# Editing an antibody Fv against the shell protein EutS

An aspartate on a helix of the target, the bacterial microcompartment shell protein EutS, stood out among the nonpolar side chains around it. In the starting model, both the heavy and the light chain of an antibody Fv reached it. Every structure and every effect on binding described here was computed rather than measured.

Target sequence: MNKERIIQEFVPGKQVTLAHLIAHPGEELAKKIGVPDAGAIGIMTLTPGETAMIAGDLAMKAADVHIGFLDRFSGALVIYGTVGAVEEALLQTVSGLGRLLNFTLCELTKS

Starting design: VH: QVQLKQSGPGLVQPSQSLSITCTVSGFSLTNYDVHWVRQSPGKGLEWLGVIWSNGNTDYNTPFTSRLSINKDNSKSQVFFKMNSLQSNDTAIYYCARTLGRFFDYLDYWGQGTLVTVSA VL: DILLTQSPVILSVSPGERVSFSCRASQSVDIILHWYQQRTNGSPRLLIKYILLPESGIPSRFSGSGSGTDFTLSINSVESEDIADYYCQQTDTLPFTFGAGTKLELK

Computed backbone of the complex, before any changes:
Amino acid sequence: MNKERIIQEFVPGKQVTLAHLIAHPGEELAKKIGVPDAGAIGIMTLTPGETAMIAGDLAMKAADVHIGFLDRFSGALVIYGTVGAVEEALLQTVSGLGRLLNFTLCELTKS
Amino acid sequence: QVQLKQSGPGLVQPSQSLSITCTVSGFSLTNYDVHWVRQSPGKGLEWLGVIWSNGNTDYNTPFTSRLSINKDNSKSQVFFKMNSLQSNDTAIYYCARTLGRFFDYLDYWGQGTLVTVSA
Amino acid sequence: DILLTQSPVILSVSPGERVSFSCRASQSVDIILHWYQQRTNGSPRLLIKYILLPESGIPSRFSGSGSGTDFTLSINSVESEDIADYYCQQTDTLPFTFGAGTKLELK
């Protein structure tokens, strides 16, 4: 059954698998991920993957950030803005997923 | 604050064209998409098409031959034109927005424009 | 086109009762399903996005649930201001489509 994981009706519990802030990313990194030269980049990964749509909505409503990348199939979300805005967006999004959807959360990490 | 204000009501003769202007405020058309939806008394809500923030359009299949959506970003205006109206095109026409190219729910709606196609 | 079937057509309830609105999709729309309220003579108002996420300013008595093809909007204690038509919408696949609506009225 080559699609065994796809055929299963049940997936593991909802969680934020990564929440990370990159302060002052290098120009090369910003170019590679297709975002403007911003003060910070925020990265989240989530399971189930489609919940990245919810995370993106929460992040955009929480602070003055923009979406660089959002993929509901892989569960990846990349945001950018000022350091303060990206940090606030990530914290509020993680908190909101826990409060509204009972996600298992992870701590925000920074580099 | 965010508003979408539509041009006035219309009585339209059969076979004529409908034009509605949606003037937006509180956001930029370069960052938000504008959709058009109509509502008839017996049919409910029907999605007609969208002009994306980048200026590209998509139309619902029944309307592709007679619907044109354009915009002027600097004037904050979206222009809806539909040709060859018939009586079953009588409806309230709405413009509504979505947040950028990644989201698809309609968070703000215009007040609607009642269009009546007389027999 | 993805057909959304809403049931029932009309809900008649007393104030304070719990009520549920059903929306079924002809194929999976994942989580990309939204709910709108429309009062008489008003424009549609976004209530719930992505099945379960309330829009800002929506009272806590409104909630959504479901997945894939079966979706529910609930009001846990109906108030008179909730008298309206309620529509589901899918935006997973173009063309976007709406359900035919459920009318909420008071007994």

Numbering ran sequentially along each chain and followed no antibody scheme. The aspartate, target Asp57, shared its helix with Glu50, Met53, Ile54, Gly56, Met60 and Lys61. The site also took in a strand from Ile67 to Leu70 and the loop residue Arg72. Each round edited the best design so far, called the incumbent.

(1) According to the prediction, the heavy Phe102Trp variant bound the target better than the starting design. In CDR-H3, the phenylalanine had rested against target Ile67 and Leu70. Tryptophan kept those contacts, reached target Phe69 and formed a hydrogen bond to the backbone of Ile67. Its indole offered a broader face and an NH donor, both of which plausibly suited this strand. Elsewhere, light Asp30 lost its salt bridge with target Arg72, and light Ile32 parted from target Met53. The edit was carried forward.

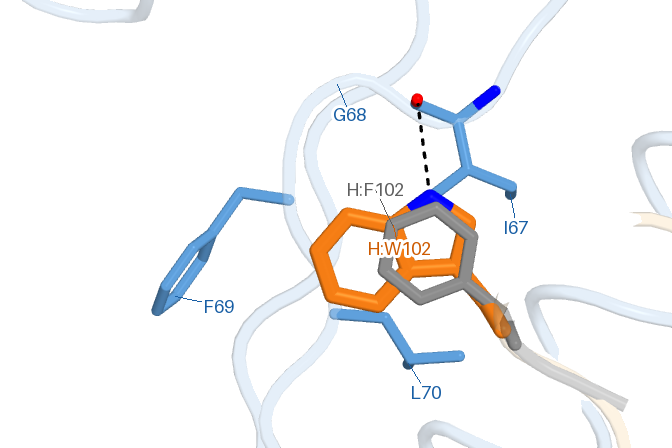
Heavy Phe102Trp beside target Ile67, Gly68, Phe69 and Leu70, with the old side chain in gray, the new one in orange and target residues in blue. Throughout, dashed lines are the polar contacts of just the one model drawn; a bond that most other predictions lack is treated as absent in the text.

(2) When light Glu55Tyr was introduced, the computed verdict for binding was severe impairment. This CDR-L2 glutamate had formed a salt bridge with target Lys61, whereas the variant could not be placed reliably on the target. The lost charge or the bulk of the new ring may have been responsible, and the incumbent was retained.

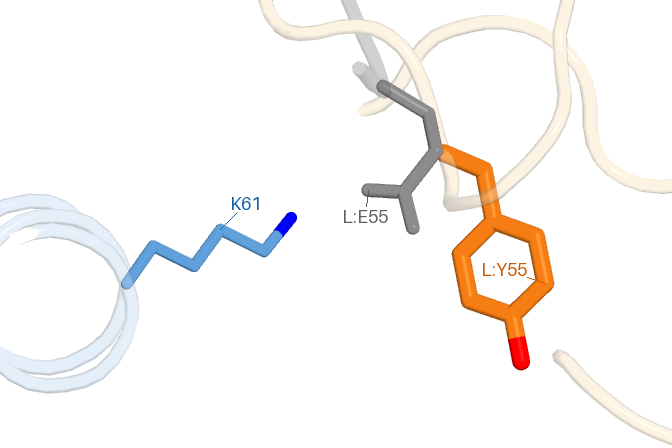
Light Glu55Tyr with target Lys61.

(3) For light Asp30Tyr together with light Pro54Leu, the model expected binding to rise. In CDR-L1, the aspartate had lain close to the like charge of target Glu50, and tyrosine preserved the contact without that repulsion. In CDR-L2, the proline had made no steady contact, and leucine only grazed target Lys61. Heavy Trp102 gained contact with target Gly68, as did light Leu53 with target Ile54. Target Lys61 lost both its unfavorable proximity to light Lys49 and its salt bridge with light Glu55. Relief of charge repulsion was a plausible explanation, but neither edit could be credited alone. Both entered the incumbent.

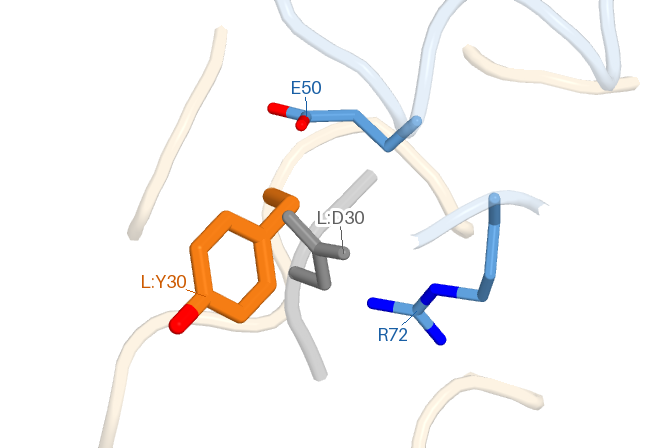
Light Asp30Tyr with target Glu50 and Arg72.

(4) In predicted binding, the light Leu52Ala variant was greatly impaired. The leucine, in CDR-L2, had leaned against target Leu100 and Leu101 on another helix. With alanine, no dependable arrangement of the complex emerged. A methyl group was probably too short to cover this hydrophobic patch, and the edit was discarded.

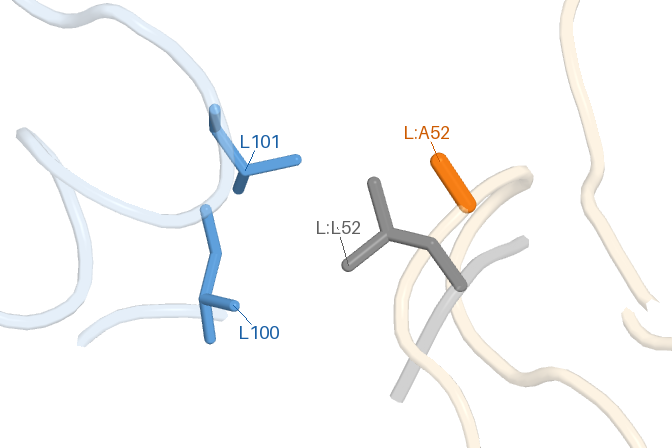
Light Leu52Ala with target Leu100 and Leu101.

(5) The prediction had the heavy Phe103Tyr variant binding far worse than the incumbent. This CDR-H3 phenylalanine had spanned helix and strand, touching target Gly56, Asp57 and Met60 on the one and Ile67 and Leu70 on the other. Glycine, having no side chain, can let a ring lie close against a helix. The variant yielded no trustworthy complex, perhaps because the added hydroxyl found neither room nor a hydrogen-bonding partner. Phenylalanine stayed.

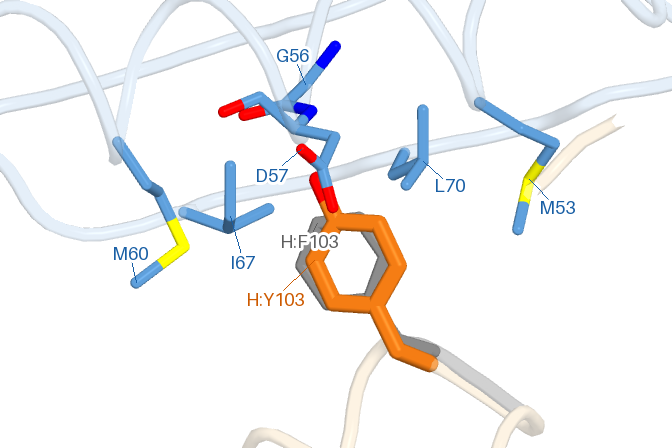
Heavy Phe103Tyr, laid onto the earlier design's pose, among target Met53, Gly56, Asp57, Met60, Ile67 and Leu70.

(6) With heavy Trp102Tyr in place, the modelled verdict was a large impairment of binding. Tryptophan had covered the target strand from Ile67 through Leu70, while tyrosine touched the ends of that stretch and missed Gly68 and Phe69. Heavy Tyr105 gained packing against target Asp57, but light Lys49 again approached the like charge of target Lys61. Tyrosine's footprint matched that of the original phenylalanine, suggesting that a single ring was too small to cover the strand. Tryptophan was kept.

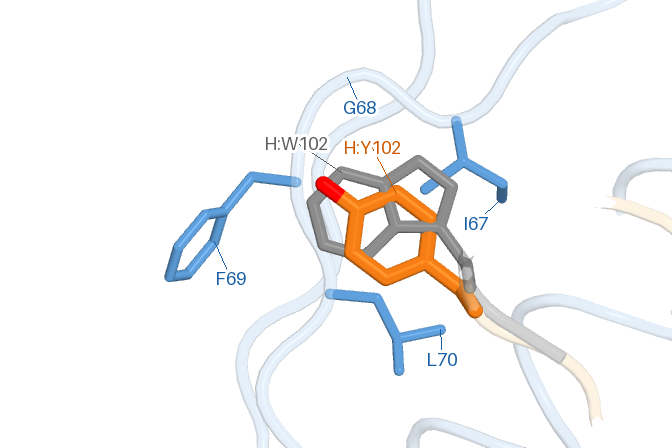
Heavy Trp102Tyr along target Ile67, Gly68, Phe69 and Leu70.

(7) For heavy Phe103Val combined with light Leu53Phe, binding was expected to fall steeply. The heavy phenylalanine had bridged the target's helix and strand, and the light leucine, in CDR-L2, had lain against target Ile54 and Asp57. One edit removed bulk and the other added it, so a cavity, crowding or both were conceivable. The model offered no credible complex from which to apportion the loss, and neither edit was adopted.

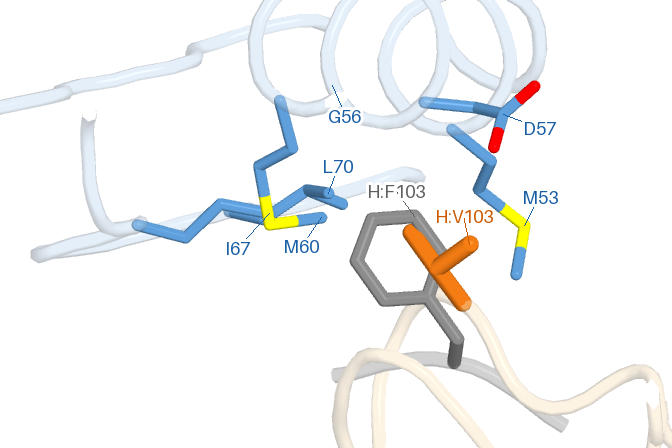
Heavy Phe103Val with target Met53, Gly56, Asp57, Met60, Ile67 and Leu70.

(8) As to binding, the light Tyr50Arg variant was computed to be severely impaired. The CDR-L2 tyrosine had covered target Met53 and Ile54, a nonpolar stretch of the helix, and its replacement left the Fv's placement uncertain. Although that helix also carried acidic residues, a flexible, charged side chain was apparently a poor substitute for a ring on this surface. The incumbent stood.

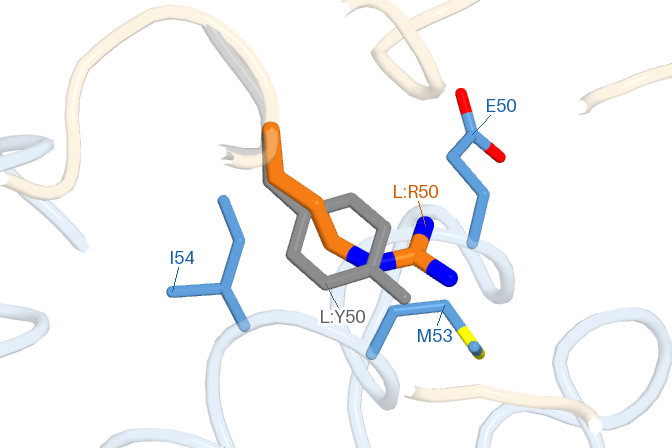
Light Tyr50Arg, superimposed on the earlier design's pose, with target Glu50, Met53 and Ile54.

(9) According to the model, the variant carrying heavy Phe103Val alone bound far worse than the incumbent. No reliable interface replaced the ring's contacts with target Gly56, Asp57, Met60, Ile67 and Leu70. Valine, though hydrophobic, was probably too short to span them. This edit was therefore sufficient for a loss like that of round 7, while the effect of light Leu53Phe remained unknown. It was again set aside.

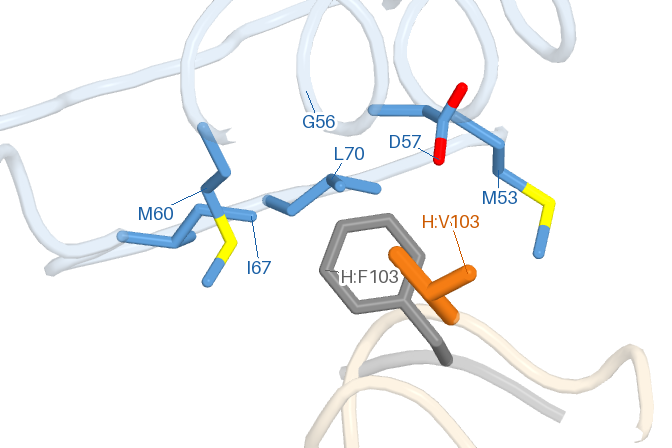
Heavy Phe103Val among target Met53, Gly56, Asp57, Met60, Ile67 and Leu70.

(10) Once light Ile32Tyr was introduced, the predicted verdict was a major impairment of binding. In the incumbent, this CDR-L1 isoleucine touched only target Arg72. The variant had no convincing bound arrangement, and so modest a prior contact did not explain so large a loss. Tyrosine altered shape and polarity at once, effects that this round could not separate. The edit was not retained.

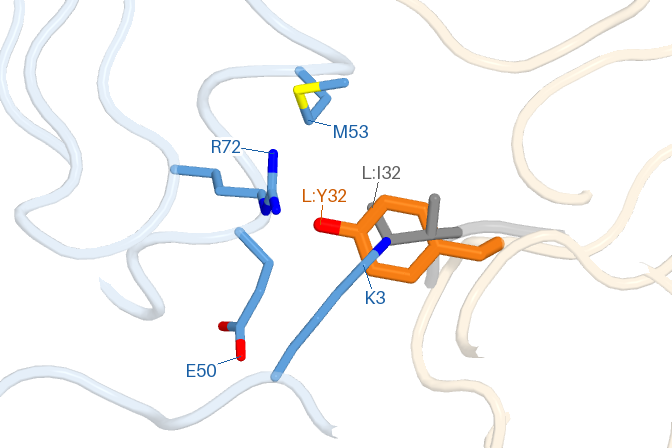
Light Ile32Tyr with target Lys3, Glu50, Met53 and Arg72.

(11) For heavy Phe103Asn, the model expected binding to fall sharply. A small polar amide replaced the ring that had lain against target Met60, Ile67 and Leu70, and the complex could no longer be modelled with confidence. Asparagine would presumably have left space unfilled and given up water with little compensation from these nonpolar neighbors. The incumbent was unchanged.

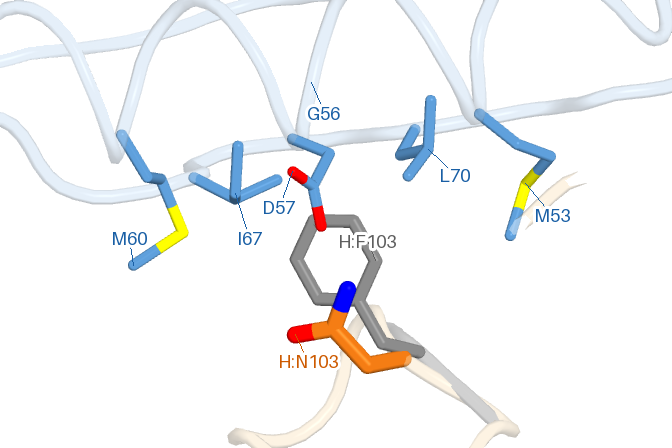
Heavy Phe103Asn, laid onto the earlier design's pose, with target Met53, Gly56, Asp57, Met60, Ile67 and Leu70.

(12) In modelled binding, the light Leu53Ile variant was impaired. Leucine had touched both target Ile54 and Asp57, but its isomer kept only Ile54. In addition, heavy Trp102 lost target Gly68, and light Lys49 came near the positive charge of target Lys61. Because the two side chains were equal in size, the loss pointed to shape, with branching next to the backbone seeming to fit the helix less well. Leucine remained.

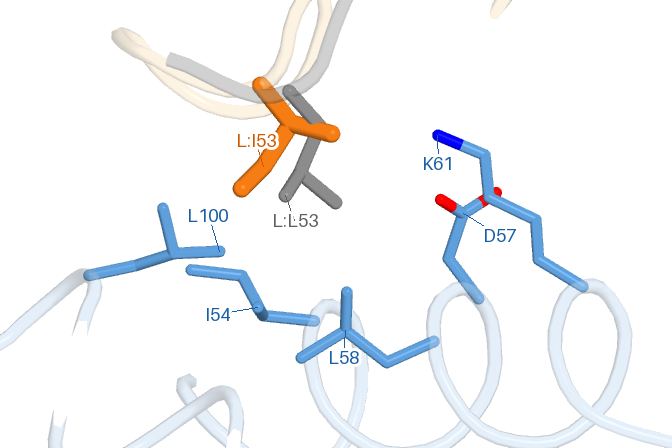
Light Leu53Ile with target Ile54, Asp57, Leu58, Lys61 and Leu100.

(13) By the prediction, the light Ile32Phe variant bound far better than the incumbent. Where isoleucine had met only target Arg72, phenylalanine also reached Glu50 and Met53, linking the target's loop to its helix. A flat ring can lie against methionine and the aliphatic portions of charged side chains, which may have accounted for the gain. The comparison with round 10 implied that tyrosine's difficulty had lain in its hydroxyl, since a ring was accommodated. This variant became the incumbent.

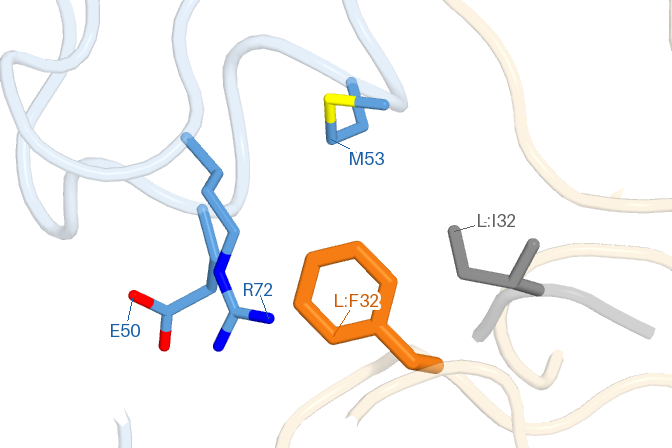
Light Ile32Phe with target Glu50, Met53 and Arg72.

(14) On introduction of light Asp92Gln, the computed verdict for binding was severe impairment. The CDR-L3 aspartate had held target Arg72 through a salt bridge and a backbone hydrogen bond. Glutamine, longer and neutral, could not supply the ion pair, and the variant found no secure position on the target. A negative charge here thus appeared important, and aspartate was kept.

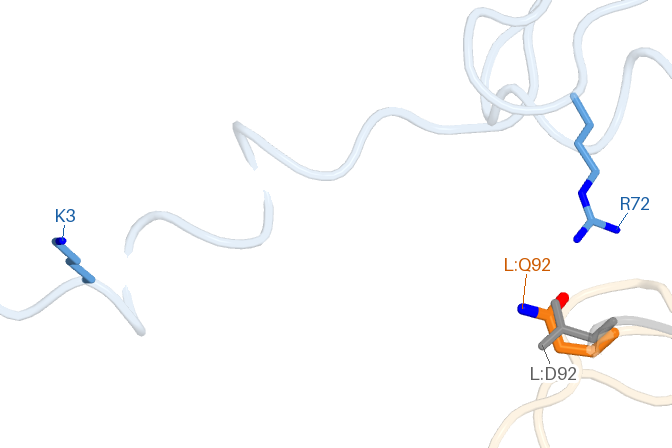
Light Asp92Gln with target Lys3 and Arg72.

(15) For heavy Tyr105Arg, binding was expected to drop greatly. The CDR-H3 tyrosine had formed a hydrogen bond with target Asp57. Arginine might in principle have paired with that carboxylate, yet no well-defined complex resulted. Target Asp57 already had a salt bridge with the framework residue light Lys49, so the edit may have crowded positive charges together while removing a well-placed hydroxyl. It was rejected.

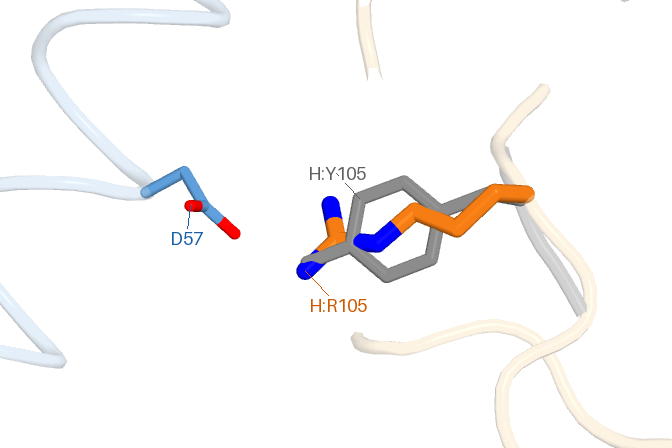
Heavy Tyr105Arg, superimposed on the earlier design's pose, with target Asp57.

(16) In terms of predicted binding, the heavy Phe103Trp variant was greatly impaired. Tryptophan preserved aromatic character, but the model could not seat the variant with confidence. The indole was probably too large for the space that phenylalanine had occupied between target Gly56, Met60, Ile67 and Leu70. Together with the tyrosine, valine and asparagine results, this suggested a closely fitted, largely nonpolar pocket. The incumbent kept its phenylalanine.

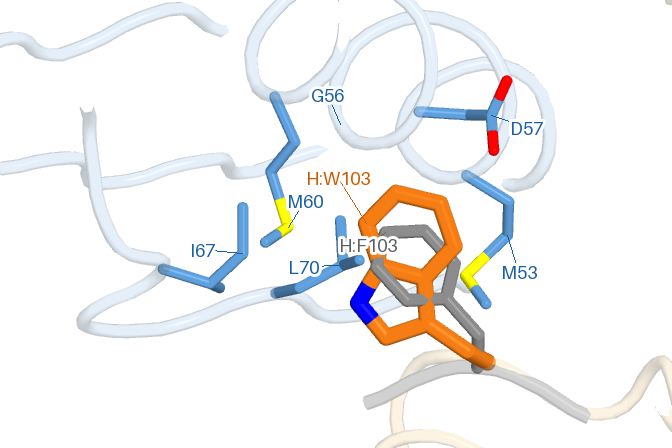
Heavy Phe103Trp, laid onto the earlier design's pose, among target Met53, Gly56, Asp57, Met60, Ile67 and Leu70.

The best design overall was that of round 13, carrying heavy Phe102Trp and light Asp30Tyr, Ile32Phe and Pro54Leu. It was predicted to bind far better than the starting design, and its interface was modelled with confidence.

Final design: VH: QVQLKQSGPGLVQPSQSLSITCTVSGFSLTNYDVHWVRQSPGKGLEWLGVIWSNGNTDYNTPFTSRLSINKDNSKSQVFFKMNSLQSNDTAIYYCARTLGRWFDYLDYWGQGTLVTVSA VL: DILLTQSPVILSVSPGERVSFSCRASQSVYIFLHWYQQRTNGSPRLLIKYILLLESGIPSRFSGSGSGTDFTLSINSVESEDIADYYCQQTDTLPFTFGAGTKLELK

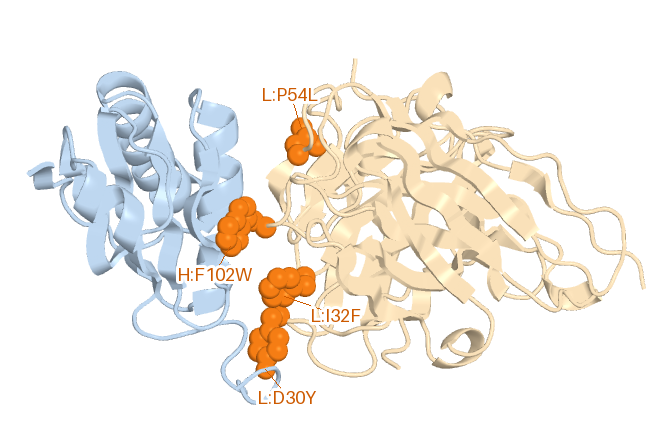
The whole final complex, with the target in pale blue, the binder in pale orange and the side chains that differ from the start as orange spheres.

Taken together, the predictions favored aromatic side chains closely matched to each part of the site. Heavy position 103 called for phenylalanine between the target's helix and strand, heavy 102 for tryptophan along target Ile67 to Leu70, and light 32 for phenylalanine against target Glu50, Met53 and Arg72. Light Tyr50 and Leu53, with the untested light Ile31, covered the helix around target Ile54. Leucine was also preferred to alanine at light 52, although it was not among the final contacts.

The favored polar partners were heavy Tyr105 and the untested light Lys49 for target Asp57, and light Asp92 for target Arg72. Neutral light Tyr30 beside target Glu50 was supported only jointly with light Leu54, and glutamate was preferred to tyrosine at light 55 while its salt bridge was present. The predictions argued against adding a hydroxyl to either key phenylalanine, resizing heavy 103, shrinking heavy 102, shifting the branch of light Leu53, neutralizing light Asp92, or replacing light Tyr50 or heavy Tyr105 with arginine.